Mutating a minibinder against a GIY-YIG nuclease family protein

The target is a GIY-YIG nuclease family protein from Actinomycetes.

Target sequence: MSRTVLPAGPVLTPPLLAGLALVGGRYLQAAYLRPLPWADRGHFDDLGVLTGIYLVTDISGRLRWLGQASRLDGLTGRLDGHDRDPGKRAVFSCVRVLHLDDLTPTEALDAVEGRCADLLGIRQSMKPRRWPLATNWLSLVA

Starting binder sequence: RERYILAIDKESGRYALMNLDDFSVVVFNREKDPKPVDKLILLLDNPLNLVKFDGTSVVESDASDL

Predicted starting complex, target first:
């Protein structure tokens, strides 16, 4: 009955990727910006990534999903959840991850995700997807 | 030859130097962590494509902005 709307965002160009690496501030542990095939997403479980921001692109390199994971489900748990949706599975081609510290507070994680959305310019173009506001982002990740 | 992009967030004072061949990235704060300056000096012996980000746009810069 429910339908997933999968609008397309920008191509993740090298300038955008370099800028995204700056959003996590003091919480950034690693930036995995080389596109990893969606089928290989279990690699992040091998790396022990629980908390972070993930960006999923389609076969043409356009952003199709920006999301966050926390210690509750872990990164791979969130990604596997998306893969159970046939519409997402048909479109998702590669994934990139900003690995954040496991203890990143929820407010900071939300602000990081929201700042990513601002940098990417997607708040209008990828509706009905919505992202947290980046209110107080600087003070939260400084 | 290795090629790099440098992103600069002036609000946070952080820099990201990303290798265009393998997408590896080093993030540093120039005022708080002098060790990346030494690594950047070594990289200045190579041609660089540099980009800076100031919260509104991304502009390519040469290594002299470092």
């Amino acid at each position: 009955m429910s339908r997933t709307v999968l609008p397309a965002g920008p191509v993740l160009t090298p300038p955008l990727l370099a800028g995204l690496a700056l959003v996590g501030g003091r919480y950034l542990q690693a930036a995995y910006l080389r596109p990893l095939p969606w089928a290989d997403r279990g690699h992040f479980d091998d790396l022990g990534v629980l908390t972070g921001i993930y960006l999923v692109t389609d076969i043409s390199g356009r952003l199709r999903w920006l999301g966050q994971a926390s210690r509750l489900d872990g990164l791979t748990g969130r990604l596997d959840g998306h893969d159970r949706d046939p519409g997402k599975r048909a479109v998702f081609s590669c994934v990139r991850v900003l690995h954040l510290d496991d203890l990143t507070p929820t407010e900071a994680l939300d602000a990081v995700e929201g700042r990513c959305a601002d940098l990417l310019g997607i708040r209008q173009s990828m509706k009905p997807r919505r992202w947290p506001l980046a209110t107080n982002w600087l003070s939260l990740v400084a | 030859r290795e090629r790099y992009i440098l992103a600069i967030d002036k609000e946070s004072g952080r820099y990201a130097l990303m290798n265009l061949d393998d997408f590896s990235v080093v993030v540093f704060n120039r005022e708080k962590d002098p060790k990346p300056v030494d690594k950047l000096i070594l990289l200045l012996d190579n041609p660089l494509n540099l980009v800076k980000f100031d919260g509104t746009s991304v502009v390519e810069s040469d290594a002299s902005d470092l």

All structures and binding outcomes here are predictions from a modelled interface, not measurements.

The first design mutates the binder's Thr56 to Asn and Leu66 to Ile, two loop residues with no stable target contact. Predicted binding is essentially unchanged. Asn56 forms a hydrogen bond to target Arg115, but the starting binder remains the reference, the best design so far and the base for further mutations.

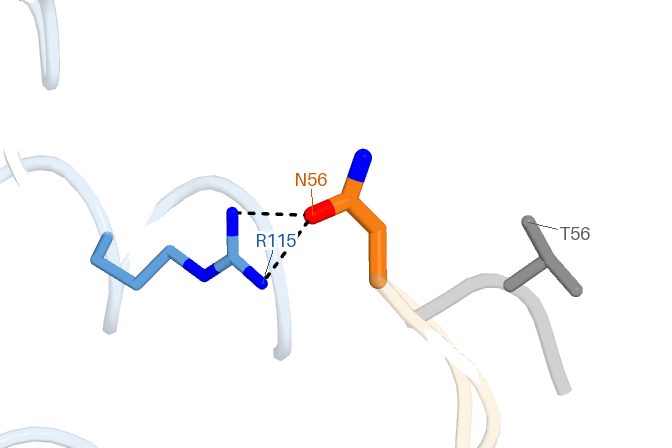
Thr56 to Asn beside target Arg115, with the old side chain gray, the new one orange and target residues blue. Here and below, any dashes link polar atoms that lie close in one sampled model; the text goes by what most predictions agree on, which may be fewer bonds.

Next, Glu11 goes to Leu, Phe23 to His and Gly55 to Tyr. Glu11 forms a salt bridge with target Arg115 and touches Leu138, Phe23 reaches from strand 3 to target Leu17, Leu33 and Arg34, and Gly55 has no lasting contact. The predicted effect is negative. The binder shifts, and His23 keeps only target Leu17. Tyr55 meets target Trp137, apparently too little to offset the lost packing and salt bridge.

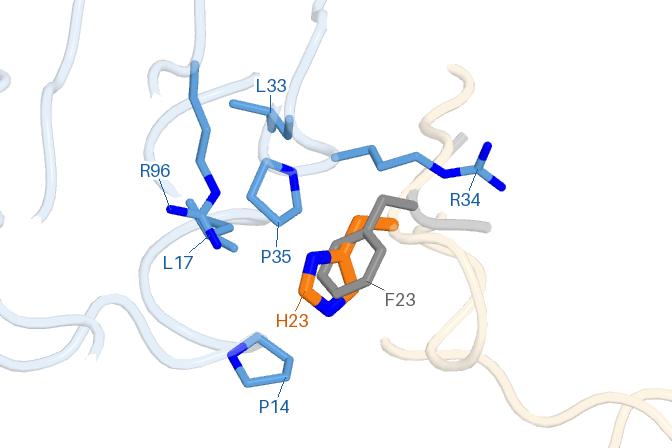
Phe23 to His near target Leu17, Leu33 and Arg34.

Phe23 to Tyr is paired with Asp22 to Gly, at a loop residue that grazes target Arg34. This design comes out far behind in the prediction. Tyr23 lies against target Arg34 and Pro35, leaving both leucines. A hydroxyl may suit that greasy patch poorly, and glycine may also loosen the loop.

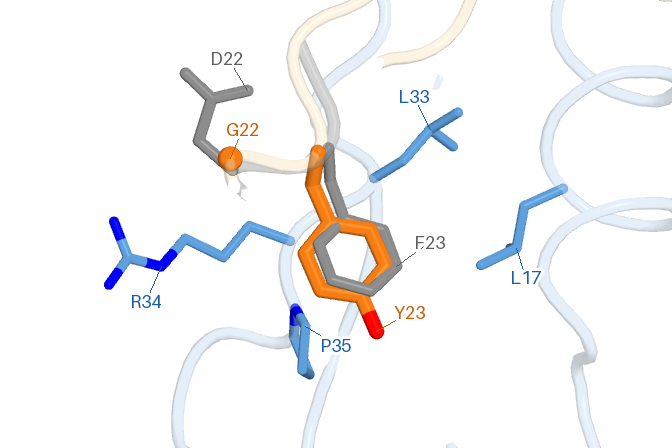
Phe23 to Tyr and Asp22 to Gly, with target Leu17, Leu33, Arg34 and Pro35.

Met18, on strand 2 against target Pro14, Leu17 and Ala18, goes to Leu. With it come Thr56 to Asn and Tyr15 to Gly, which removes a ring that only brushes target Leu22. The prediction is level with the reference. Binder Leu18 keeps target Pro14 and Ala18, suggesting that a similar hydrophobic side chain can serve here.

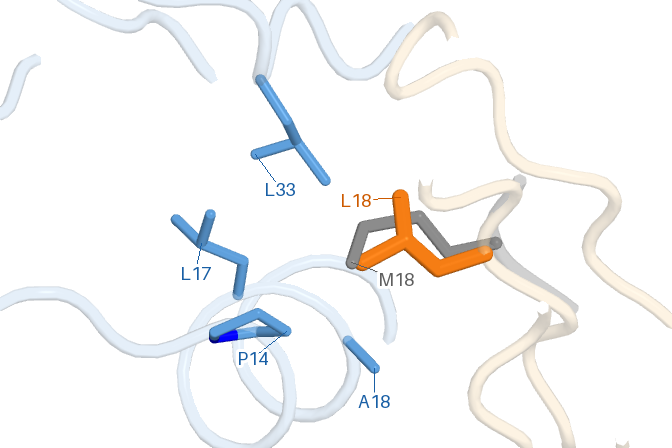
Met18 to Leu among target Pro14, Leu17, Ala18 and Leu33.

Leu20, a loop residue resting on target Pro14, goes to Met, and Val51, unengaged on strand 4, goes to Leu. The predicted effect is neutral. Met20 preserves the proline contact and Leu51 just skims target Pro15, so these conservative mutations seem to add little.

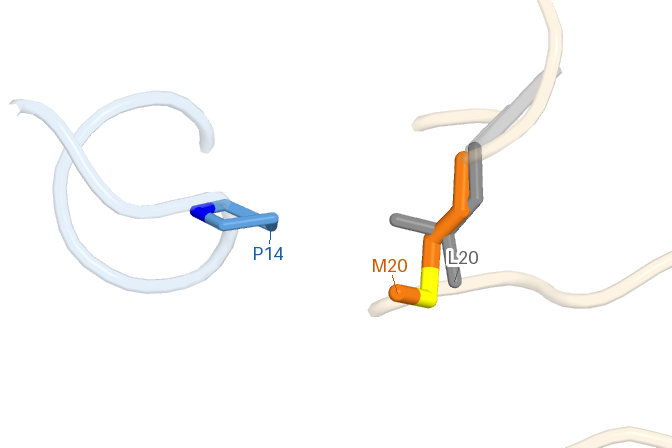
Leu20 to Met beside target Pro14.

Ala7 to Ile and Ala16 to Met enlarge strand residues that sit against target Ala18 and Leu22, respectively, while Asp22, near target Arg34, goes to Trp. The design is predicted to bind more weakly. It docks differently, with Trp22 on target Arg34 and Pro35, and Ile7 and Met16 only grazing target Leu22. The alanines may let the sheet lie close to the target helix.

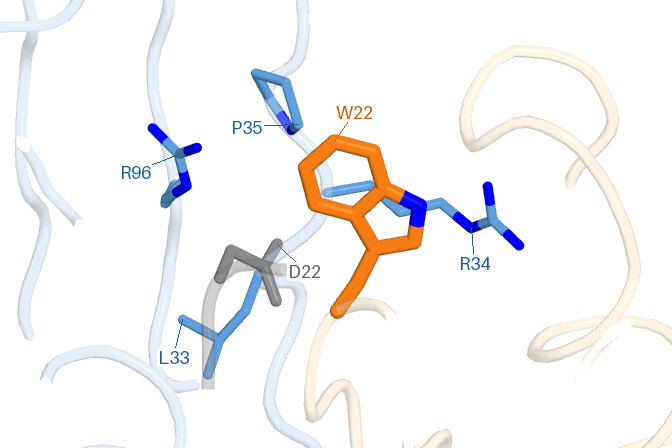
Asp22 to Trp near target Arg34 and Pro35, with the old binder overlaid on the new pose.

Binder Arg14, on strand 2, touches target Gly25 and hydrogen bonds to the backbone of Ala142. It goes to Met, while Leu20, on target Pro14, goes to Tyr. The pair comes out behind in the prediction. Both packing contacts survive, but methionine's side chain cannot donate the hydrogen bond, a plausible cost.

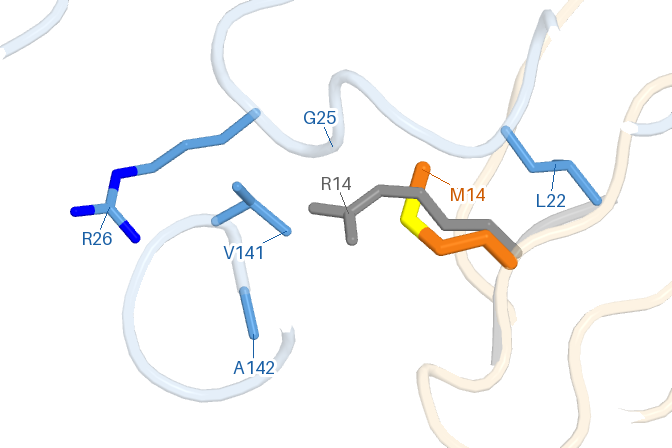
Arg14 to Met near target Gly25 and Ala142.

Arg14 to Met is now combined with Phe23 to Glu, replacing the ring that covers target Leu17 and Leu33. The predicted effect is strongly negative. No reliable complex emerges, so contacts cannot be read, though a charge against two leucines is likely unfavorable.

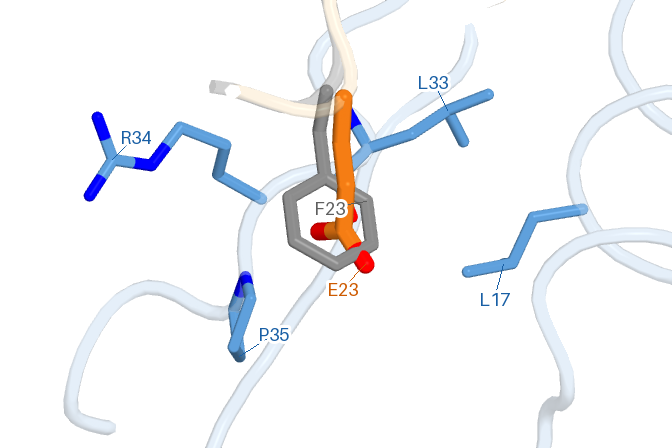
Phe23 to Glu with target Leu17, Leu33, Arg34 and Pro35.

Another design takes Asp9 to Met, Arg14 to His and Lys32 to Glu. Asp9 lies against target Leu22, Arg14 bonds to target Ala142, and Lys32 brushes that same alanine. Predicted binding is far weaker. The binder cannot be placed with confidence, leaving the cause unresolved.

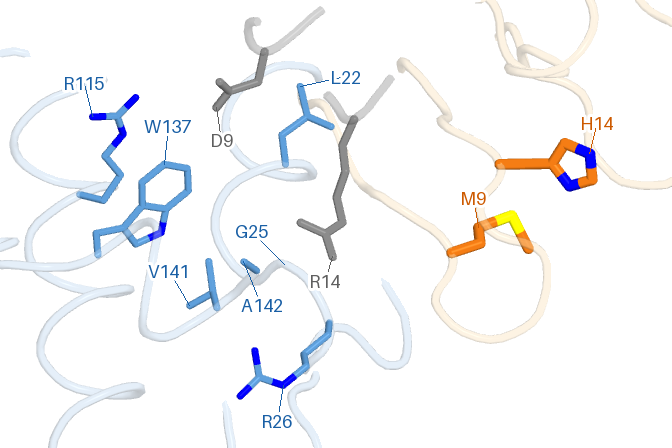
Arg14 to His and Asp9 to Met, overlaid on the reference pose near target Leu22, Gly25 and Ala142.

Glu11, the loop partner of target Arg115, goes to Leu, and Phe53, without a stable contact on strand 4, goes to Gln. This design falls behind in the prediction. Leu11 still touches target Leu138 but cannot form the salt bridge. That loss may matter, although a cost from Gln53 cannot be excluded.

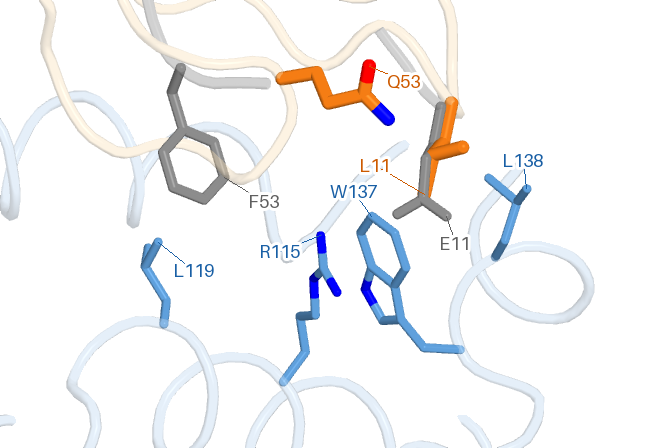
Glu11 to Leu and Phe53 to Gln, with target Arg115, Leu119, Trp137 and Leu138.

Ile5, on strand 1 against target Pro14 and Pro15, goes to Glu. Ser12, lightly touching target Leu138, goes to Ala, and Met18, on target Pro14, Leu17 and Ala18, goes to Trp. The design is predicted to bind much more weakly, and no trustworthy pose is found. Adding charge and bulk to a snug nonpolar patch may be responsible.

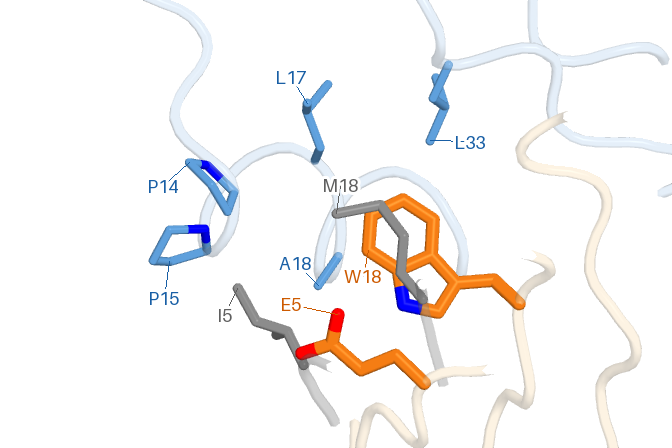
Met18 to Trp and Ile5 to Glu near target Pro14, Pro15, Leu17 and Ala18.

Tyr15 to Gly and Thr56 to Asn return, this time with Val51 to Tyr. Of the old residues, only Tyr15 reaches the target, faintly, at Leu22. The predicted effect is positive, and all three mutations pass into the new reference. Tyr51 lies on target Pro15, while Asn56 bonds to target Arg115 and touches Asp118. Binder Ile5, Val27 and Phe53 gain packing, and Glu11 loses its salt bridge, which is evidently dispensable here. Aromatic rings pack well on proline, and the other two mutations brought no gain alongside Met18 to Leu, so Tyr51 may contribute, but no design isolates it.

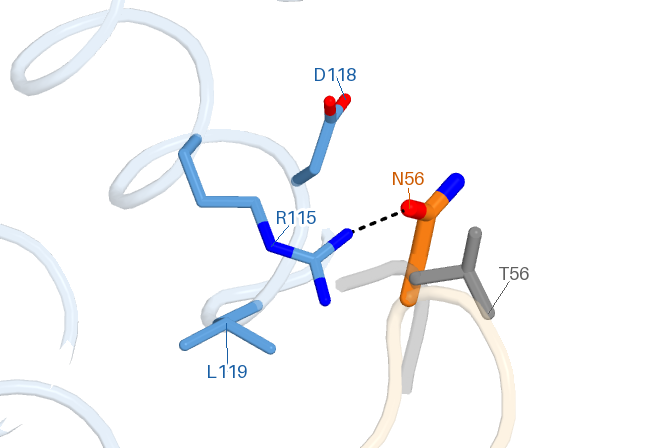
Thr56 to Asn near target Arg115, Asp118 and Leu119, with the old binder overlaid on the new pose.

From this reference, Glu11 goes to Gln, Phe23 to Ser and Tyr51 to His. Glu11 now only grazes target Leu138, Phe23 spans target Leu17, Leu33, Arg34 and Pro35, and Tyr51 covers target Pro15. The result is far behind in the prediction. Gln11 and His51 touch the same partners, but Ser23 loses target Leu17 and Pro35, and Asn56 loses its hydrogen bond. Serine is probably too small and polar to replace the ring.

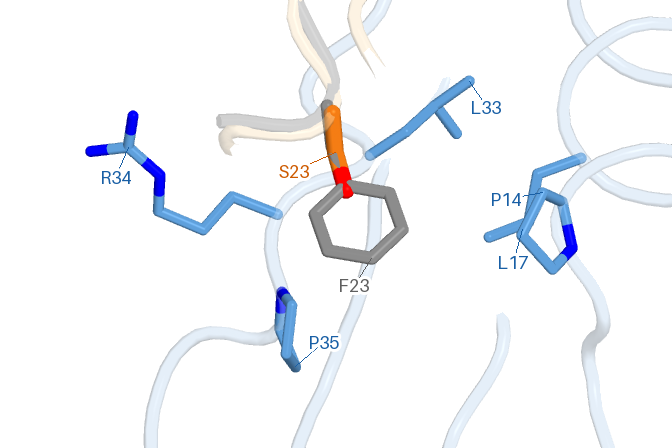
Phe23 to Ser with target Leu17, Leu33, Arg34 and Pro35.

Two strand residues, Val27 and Phe53, each go to Ile. Both contact target Leu22, and Phe53 also meets target Gly19 and Leu119. The design is predicted to bind more tightly and becomes the reference, carrying both mutations forward. Ile27 reaches target Ala21 and Leu28, Ile53 keeps target Leu22, and binder Val58 gains target Leu16. Isoleucine favors strands, and the pair may fit the sheet more closely to the helix.

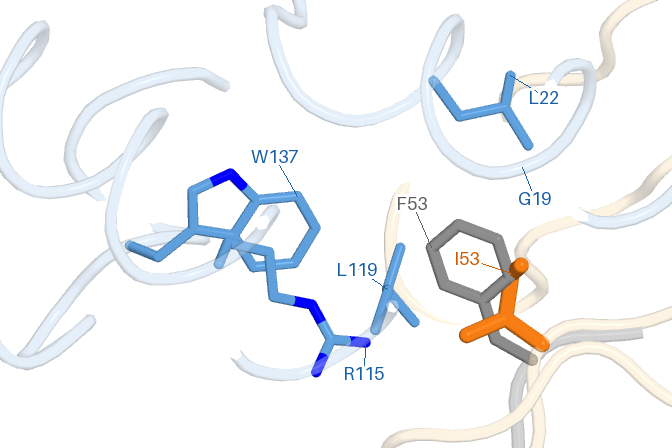
Phe53 to Ile near target Gly19, Leu22 and Leu119.

Ile5 to Val shortens a side chain lying on target Pro14, Pro15 and Ala18, while Leu20 to Arg changes another partner of target Pro14. The predicted effect is sharply negative. Neither new residue holds a contact, and binder Arg14 loses its hydrogen bond. The prolines seem to need ample hydrophobic cover, though the two mutations cannot be separated.

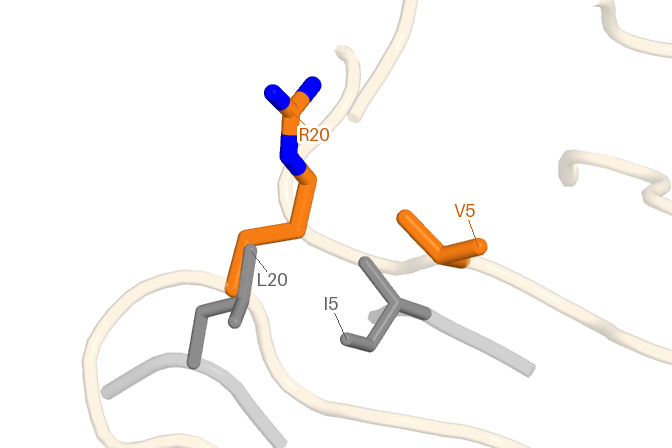
Ile5 to Val and Leu20 to Arg, with the old binder overlaid on the new pose and no target residue near enough to draw.

Ser12, at the edge of target Leu138, goes to Thr, and Leu42, a helix residue with no stable target contact, goes to Lys. The prediction hardly moves, and the reference stays. Thr12 meets target Trp137 and Glu11 settles on target Leu138, suggesting that extra packing here is worth little.

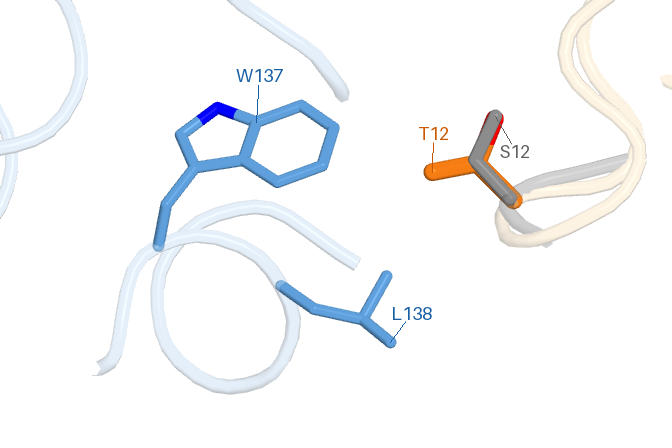
Ser12 to Thr beside target Trp137 and Leu138.

Glu11 to Leu, Arg14 to Ile and Leu20 to Phe alter the residues that brush target Leu138, bond to target Ala142 and cover target Pro14, respectively. This design is predicted to bind far more weakly. Leu11 and Phe20 keep their partners, and Ile14 touches target Leu22, Gly25, Trp137 and Ala142 without the hydrogen bond. The added packing may not repay that loss, or the helix contacts lost by binder Ile5 and Val58.

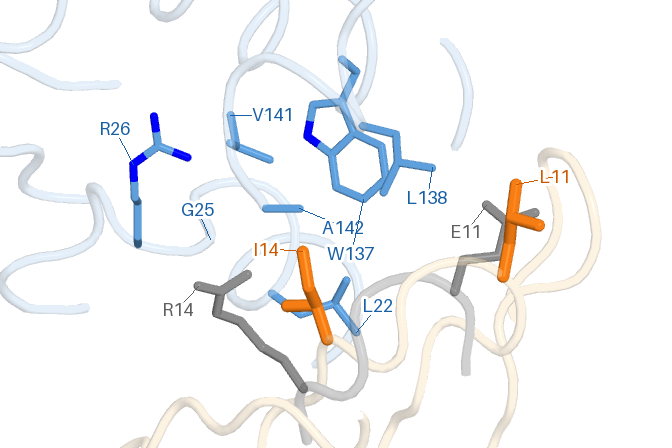
Arg14 to Ile and Glu11 to Leu near target Gly25, Trp137, Leu138 and Ala142.

The best design overall carries Tyr15 to Gly, Val27 to Ile, Val51 to Tyr, Phe53 to Ile and Thr56 to Asn. It comes out far ahead of the start in the prediction, with a confidently modelled interface.

Final sequence: RERYILAIDKESGRGALMNLDDFSVVIFNREKDPKPVDKLILLLDNPLNLYKIDGNSVVESDASDL

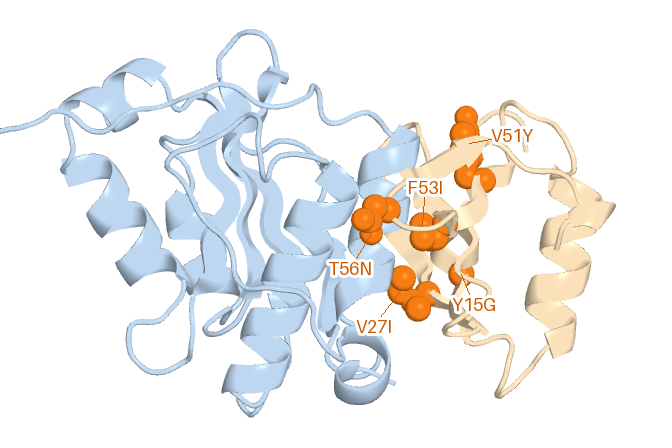
The final complex, with the target pale blue, the binder pale orange and the mutated side chains as orange spheres.

The predictions favor a hydrophobic sheet face against the target's helical stretch from Pro14 to Leu22. Binder Ile5, Met18, Leu20, Tyr51 and Val58 cover the proline end, small Ala7 and Ala16 allow a close approach, and Ile27 and Ile53 pack around target Ala21, Leu22 and Leu28. Binder position 23 is best served by phenylalanine, against target Leu17 and Leu33 through Pro35. The favored polar links run from binder Arg14 to the backbone of target Ala142, and from binder Asn56 and the Gly55 backbone to target Arg115.

Every design combines mutations, so single effects are inferred. Still, the predictions argue against more polar residues at binder position 23, charges at 5 or 20, added bulk at 7, 16 or 18, and replacing Arg14.